The target was an Ig-like domain-containing protein from Bradyrhizobium.

Target sequence: MISTFTKTIGIVVFAGLVMAGPAAARSCIVPNIKTLDNQTVSGTMYVVSGKSCSIIVTSTRGPIFSARVVTPPSKGSVSINGNRVVYVARPGYIGDDRFVYARQGLDTINRPITRTIDVSVKVSDRL

Starting minibinder sequence: QQQNEDYDEYDEENAQMVRQMIREQGITGPAAERLARRIMRKMYENDAFSEDQVMAEIEQFLAQQ

Predicted starting complex, target first:
């Protein structure tokens, strides 16, 4: 069927609702992280309970061949999805979590390097 | 030396994702390309960047229209 959904509209069922403000409700914030060659640096992730938060893997300062989870989190879950490291906060959980991920690549003079981030996760009901 | 083929696989995946997110907001044409390049530049200024931050850049662009 389908298509025959009348678009009828619930137009105004919206009882006087205002739009969310122009700043979208953030559910995922990862403050700037600067990695170091062959070292582990600390990072922080703020995420809303039950939501996901992706860190985009970029090729800054040389190509990247892969990313991997070095230490999985104990509360939520983390996975690699293409160019992203995806953390999913367990619904209903509020508190801290932690995971470690690493990026394998080359530096600007073609030497193999690993850049590792130890992510401290803060899960809350809103940001 | 040429940009290692002008692309890194991660760079291309990131570019496709950003363009798709822009397209999903109804932005097309030359404006979409300029916005994509701006977002990519900001993304590569950091070693970590979230998809929520990409969306925030798109929303900022829309608010300026």
């Amino acid at each position: 069927m389908i298509s025959t959904f009348t678009k009828t509209i619930g137009i105004v069922v919206f009882a006087g609702l205002v739009m969310a403000g122009p700043a979208a409700a953030r559910s995922c914030i990862v403050p700037n992280i600067k990695t170091l060659d062959n070292q582990t640096v600390s990072g922080t992730m703020y995420v809303v309970s039950g939501k996901s938060c992706s860190i985009i893997v970029t090729s800054t300062r040389g190509p990247i061949f892969s990313a991997r989870v070095v230490t999985p989190p104990s509360k939520g879950s983390v996975s690699i999805n293409g160019n992203r490291v995806v953390y999913v906060a367990r619904p209903g959980y509020i508190g801290d979590d932690r995971f470690v991920y690493a990026r394998q690549g080359l530096d600007t003079i073609n030497r193999p390097i690993t850049r590792t981030i130890d992510v401290s996760v803060k899960v809350s009901d809103r940001l | 030396q040429q940009q290692n083929e002008d692309y890194d696989e991660y760079d291309e995946e990131n570019a496709q994702m950003v363009r798709q997110m822009i397209r999903e907001q109804g932005i097309t044409g030359p404006a979409a390309e300029r916005l994509a390049r701006r977002i990519m530049r900001k993304m590569y200024e950091n070693d970590a960047f979230s998809e929520d931050q990409v969306m925030a850049e798109i929303e900022q662009f829309l608010a300026q229209q």

No experiment stands behind the structures or binding outcomes described here; all are computed predictions.

With Y10L included, the binder was predicted to track the working design, initially the starting sequence, closely. In the binder's first helix, Tyr10 had packed against target Val57 and Asn83, whereas leucine found no steady partner. The ring seemed dispensable at this stage, and the substitution was not kept.

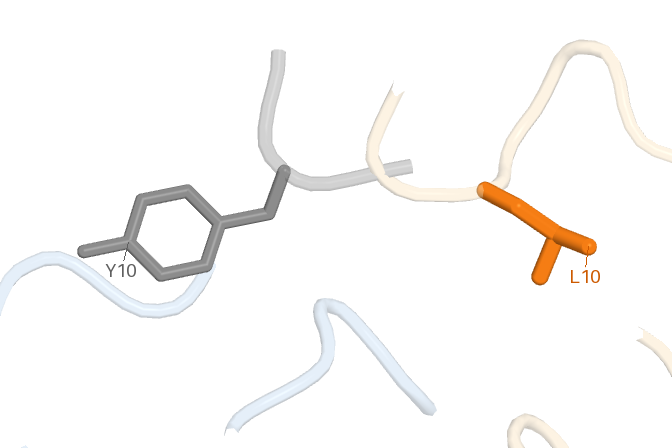
Y10L, with the old binder overlaid on the new pose, the old side chain gray and the new one orange; no target residue, otherwise blue, is near enough to be drawn. Here and below, any dashes link polar atoms that lie close in one sampled model; the discussion ignores those that don't recur across predictions.

Judged against the working design, the variant carrying D8E, Y10K, Y44W and D47S had a looser predicted hold. It could not be placed reliably on the target. Binder Asp8 had lacked a steady partner, but Tyr44 in the second helix had rested on target Thr58, Ser59 and Thr60. The binder's loop residue Asp47 had hydrogen-bonded to target Thr35 and Thr60 and formed a salt bridge with Arg61. Serine cannot supply that charge, though any of the substitutions could have contributed.

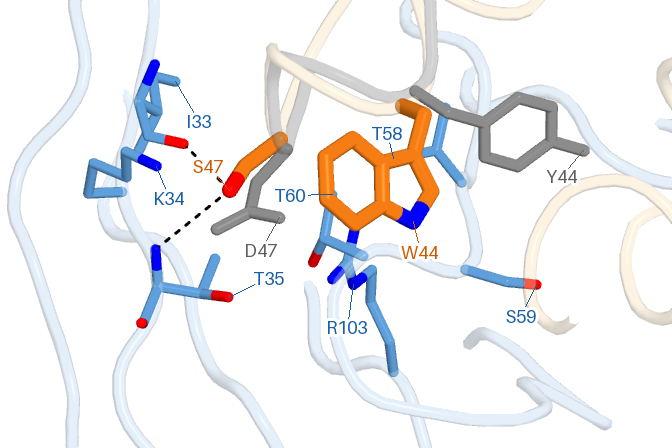
D47S and Y44W, with target Ile33 to Thr35, Thr58 to Thr60 and Arg103.

My read on D8F, Y10L, E51D and A56E was probably no real difference in predicted affinity. In the binder's third helix, Asp51 kept the salt bridge to target Arg84 but lost glutamate's packing on Ser54 and Ile56, while binder Glu56 gained a salt bridge to target Arg26. Binder Phe8 found no partner, and Leu10 only grazed target Ser59. Gains and losses may have cancelled, and nothing was kept.

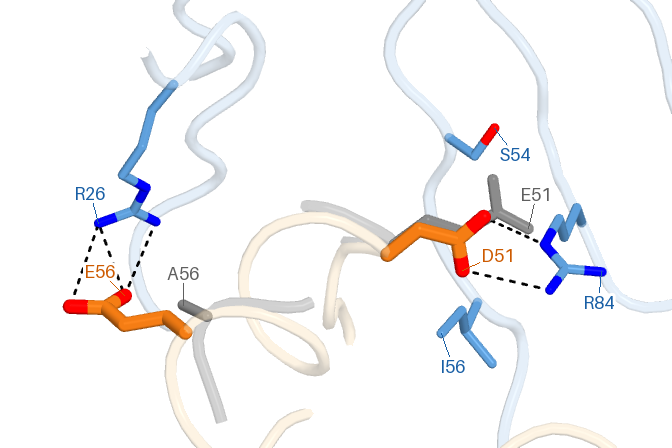
E51D and A56E, with target Arg26, Ser54, Ile56 and Arg84.

With D47R, the binder was expected to bind far less tightly. No dependable pose emerged. Binder Asp47 had sat among threonine hydroxyls and beside target Arg61 and Arg103, surroundings that suit a small, negative hydrogen-bond acceptor. A long, positive side chain probably fitted neither the space nor the charge.

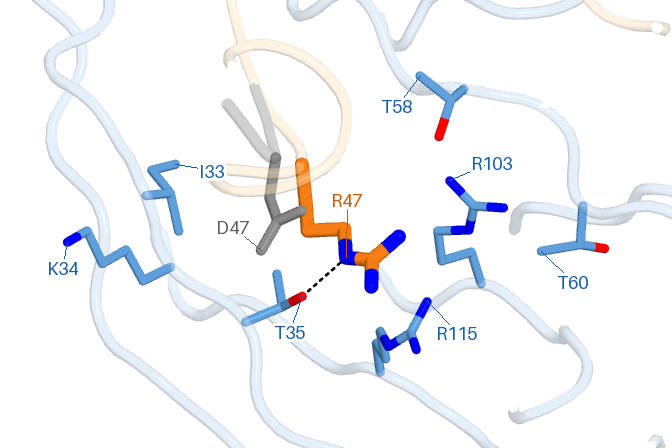
D47R, with target residues including Thr35, Thr60, Arg103 and Arg115.

Following N14Q and N46T, the modelled complex was less stable. Binder Asn14 in the first helix had hydrogen-bonded to the target's Val57 backbone and to Asn83, and the binder's loop residue Asn46 to target Asn32. Lengthening one amide and removing the other could have upset these distance-sensitive bonds, but the pose was too uncertain to tell.

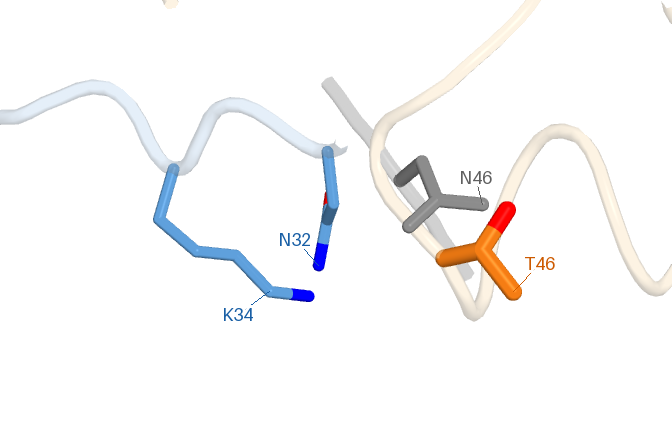
N46T, overlaid on the earlier design's pose, with target Asn32 and Lys34.

The takeaway for Q53D was that predicted binding improved. In the binder's third helix, both glutamine and aspartate merely brushed target Val30, so the contacts did not explain the gain. Attraction to the target's nearby positive charge was one possibility. Asp53 entered the working design.

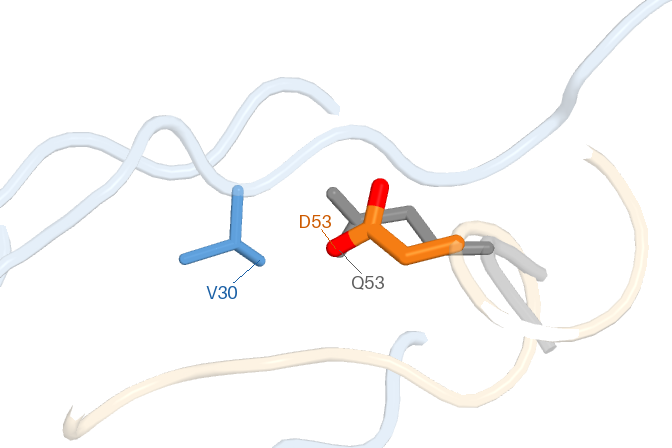
Q53D, with target Val30.

With E13Y included, the binder was predicted to underperform the working design. Glu13 in the binder's first helix had only skimmed target Asn83. Tyrosine packed against it, but binder Glu51 lost its packing on target Ile56. The cause of the decline was unclear, and Glu13 stayed.

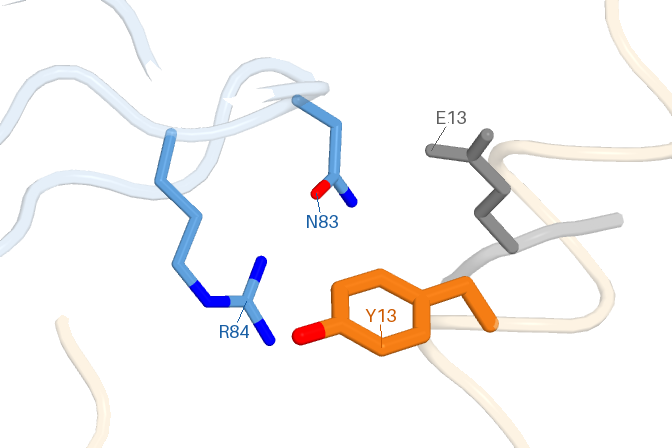
E13Y, with target Asn83 and Arg84.

Against the working design, the variant with Y10P, E13D, N46F and E51D had a looser computed hold. Binder Phe46 spread across target Asn32, Ile33 and Lys34 but lacked asparagine's hydrogen bond to the Ile33 backbone. Binder Pro10 gave up tyrosine's packing, Asp13 remained marginal, and Asp51 retained only its salt bridge to target Arg84. Binder Asn14 and Asp47 also lost hydrogen bonds to target Val57 and Arg103, respectively. Proline may have distorted the first helix, although no substitution could be singled out.

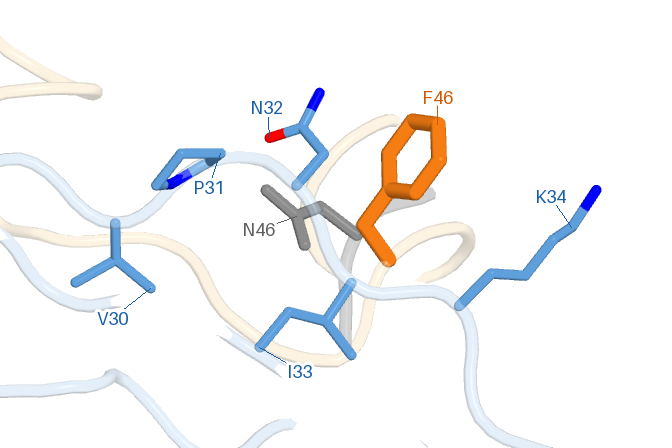
N46F, with target Val30, Pro31, Asn32, Ile33 and Lys34.

I read Q3K with D47F as probably a large loss in predicted affinity. The variant had no trustworthy pose. Gln3, near the binder's N-terminus, had made no steady contact, whereas Asp47 had been bridging target Arg61 and Arg103. Phenylalanine offers neither charge nor side-chain hydrogen bonds, so, given the D47R result, position 47 was the likelier cause.

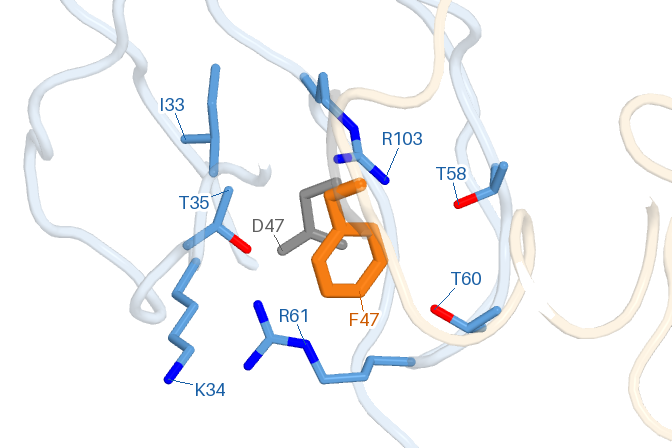
D47F, with target residues including Thr35, Thr60, Arg61 and Arg103.

With Y10Q, M43D, Y44N and D52L, the binder was expected to bind much less tightly. Its placement became uncertain. Met43 in the binder's second helix had covered target Ile56 and Thr58, and Asp52 in the third had hydrogen-bonded to the target backbone at Ser27 and Cys28. Putting charge against a hydrophobic patch, removing a hydrogen-bond acceptor and stripping both tyrosine rings were all plausible costs.

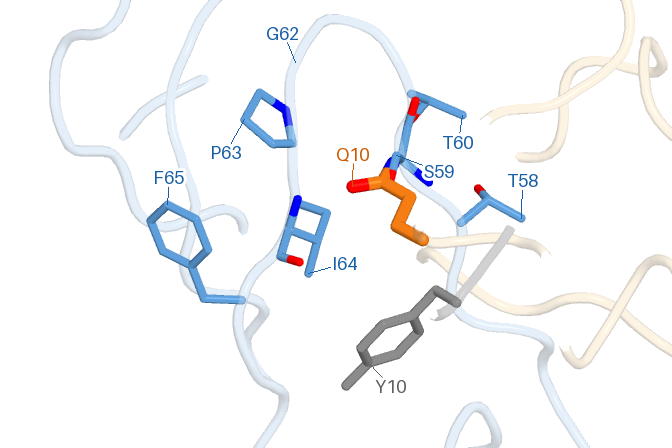
Y10Q, overlaid on the earlier design's pose, with target Thr58 to Thr60 and Gly62 to Phe65.

Following E9Y and F49Y, the modelled complex was far more stable. Glu9 in the binder's first helix had lacked a steady partner; tyrosine packed on target Phe65 and made a backbone hydrogen bond with Ile64. Tyr49 in the binder's loop preserved phenylalanine's backbone bond with target Ile56, and binder Glu51 gained one with Ser54. The new ring contact was an appealing explanation, but neither substitution was tried alone. Both were carried forward.

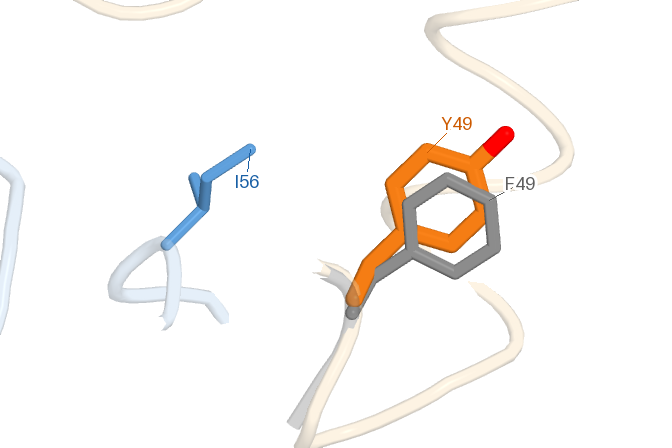
F49Y, with target Ile56.

For A48M, the takeaway was better predicted binding. Ala48 in the binder's loop had touched target Val30 and Ile33, and methionine also reached Ile55 and Ile117. Its long, flexible, nonpolar side chain appeared to fill a hydrophobic pocket that alanine had left partly empty. Next door, binder Asp47 gained packing on target Ile33 and Lys34 but lost its Arg103 salt bridge. Met48 joined the working design.

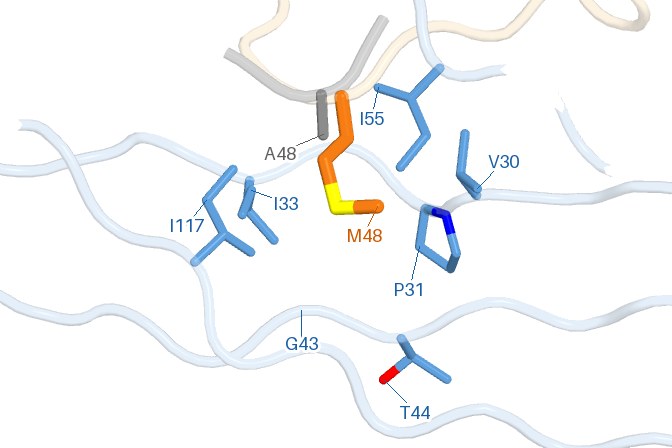
A48M, with target residues including Val30, Ile33, Ile55 and Ile117.

Carrying N4L, the binder was predicted to stay level with the working design. Neither side chain at this N-terminal position engaged the target steadily, so the added hydrophobicity presumably had nothing to cover. Binder Glu13 lost a hydrogen bond to the target's Asn83 backbone without evident cost. Asn4 stayed.

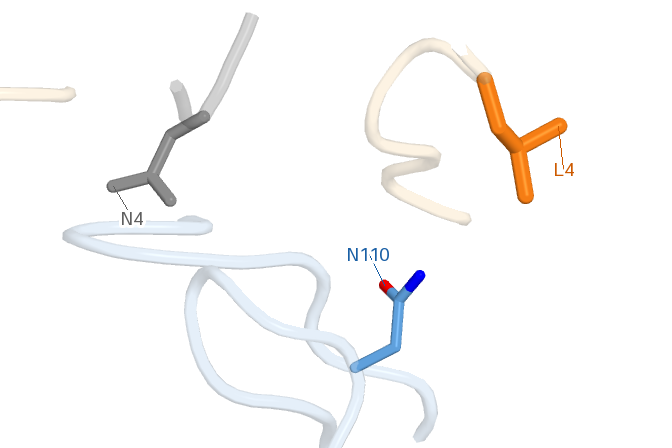
N4L, with the old binder overlaid on the new pose and target Asn110 shown.

Compared with the working design, the D11S and E13Y variant's predicted hold was neither firmer nor looser. Binder position 11 had no steady contact before or after, and Tyr13 packed on target Asn83 without glutamate's hydrogen bond. Elsewhere, binder Asp47 lost its salt bridge to target Arg61 but added contacts with Thr60. The earlier penalty for E13Y thus seemed to depend on context. Neither substitution was kept.

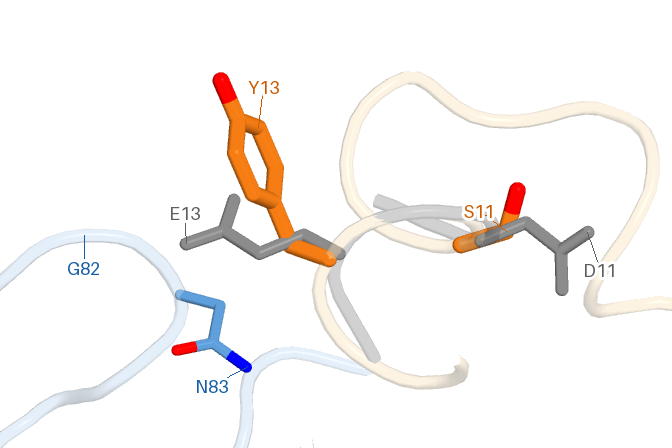
E13Y and D11S, with target Gly82 and Asn83.

My read on Y9H, N46H, Y49L and E59L was a probable gain in predicted affinity. Binder His9 kept a ring against target Phe65, and His46 still packed on Asn32, though without asparagine's hydrogen bond to it. Binder Leu49 preserved the backbone bond with target Ile56, suggesting that no ring was needed there, while Leu59 in the third helix, like glutamate, hardly reached Ala24. Binder Asp47 regained its salt bridge to target Arg103 but shed its packing on Ile33 and Lys34. The contacts pointed to no single cause, and all four substitutions were adopted.

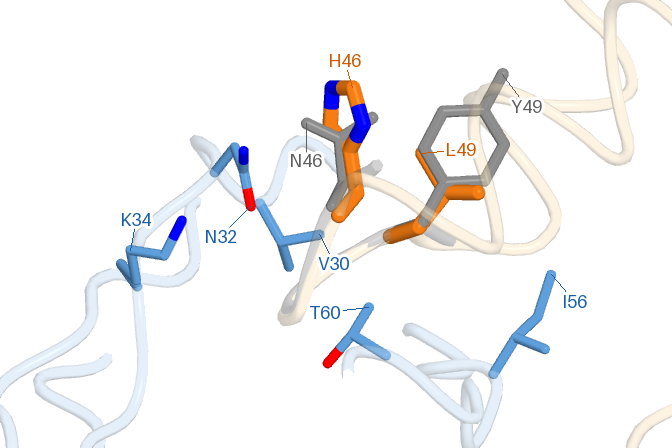
N46H and Y49L, with target Val30, Asn32, Lys34, Ile56 and Thr60.

With E51L, the binder was expected to bind just as tightly. Binder Glu51 had formed a salt bridge with target Arg84 and a side-chain hydrogen bond with Ser54. Leucine lost these but kept the backbone bond to Ser54 and packed on Ser54, Ile56 and Arg84. Nonpolar contact apparently compensated for the polar bonds, and Glu51 remained.

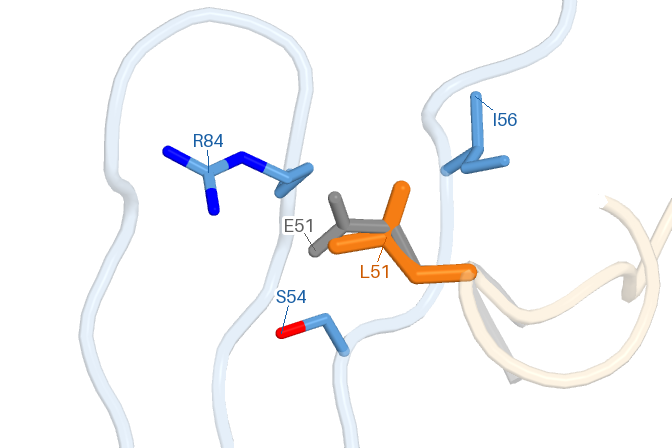
E51L, with target Ser54, Ile56 and Arg84.

Following D6E and Y7D, the modelled complex was about equally stable. At the start of the binder's first helix, position 6 only brushed target Phe65 with either acid. Asp7 lay against Phe65, whereas tyrosine had packed on Pro63, and binder Asp11 gained a hydrogen bond to target Ser59. This edge of the interface seemed tolerant, and neither substitution was kept.

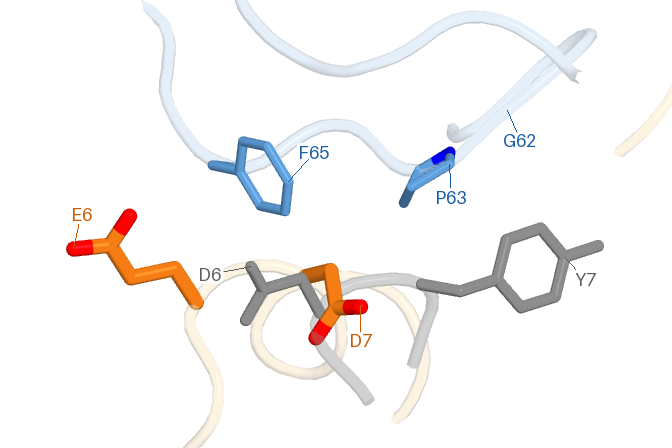
Y7D and D6E, with target Gly62, Pro63 and Phe65.

The best design differed from the start by E9H, N46H, A48M, F49L, Q53D and E59L. It was predicted to bind far better, with a confidently modelled interface.

Final sequence: QQQNEDYDHYDEENAQMVRQMIREQGITGPAAERLARRIMRKMYEHDMLSEDDVMAEILQFLAQQ

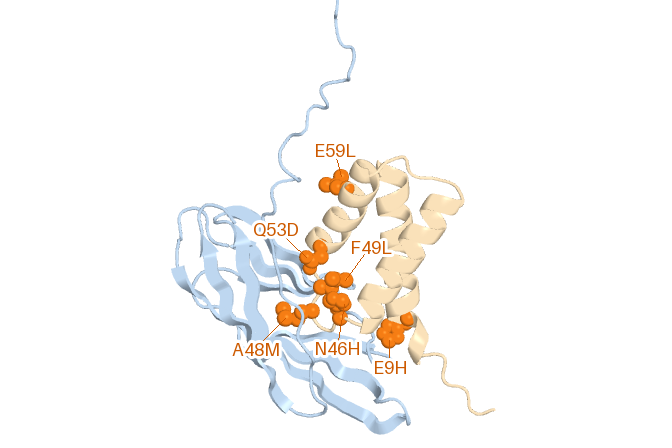
The final complex, with the target pale blue, the binder pale orange and the side chains that differ from the start as orange spheres.

The predictions favored a binder anchored by the loop between its second and third helices. They called for aspartate at 47, among target Thr35, Thr60, Arg61 and Arg103, and a long hydrophobic side chain at 48 for the pocket of target Val30, Ile33, Ile55 and Ile117. Binder position 49 paired with target Ile56 through its backbone and accepted aromatic or aliphatic side chains, while 51 took glutamate or leucine beside target Arg84. Aspartate was favored at 53, which, like binder Asp52, ended up in a salt bridge with target Arg26.

The favored designs also placed a ring at binder position 9 against target Phe65, retained Asn14 for hydrogen bonds to target Val57 and Asn83, and kept Met43 over target Ile56 and Thr58, though none of these was tested alone. The clearest thing to avoid was replacing Asp47, especially with a bulky or positive residue. Combinations that put proline in the first helix or charge at 43 also fared poorly, and hydrophobic side chains placed beyond the target's reach brought no predicted benefit.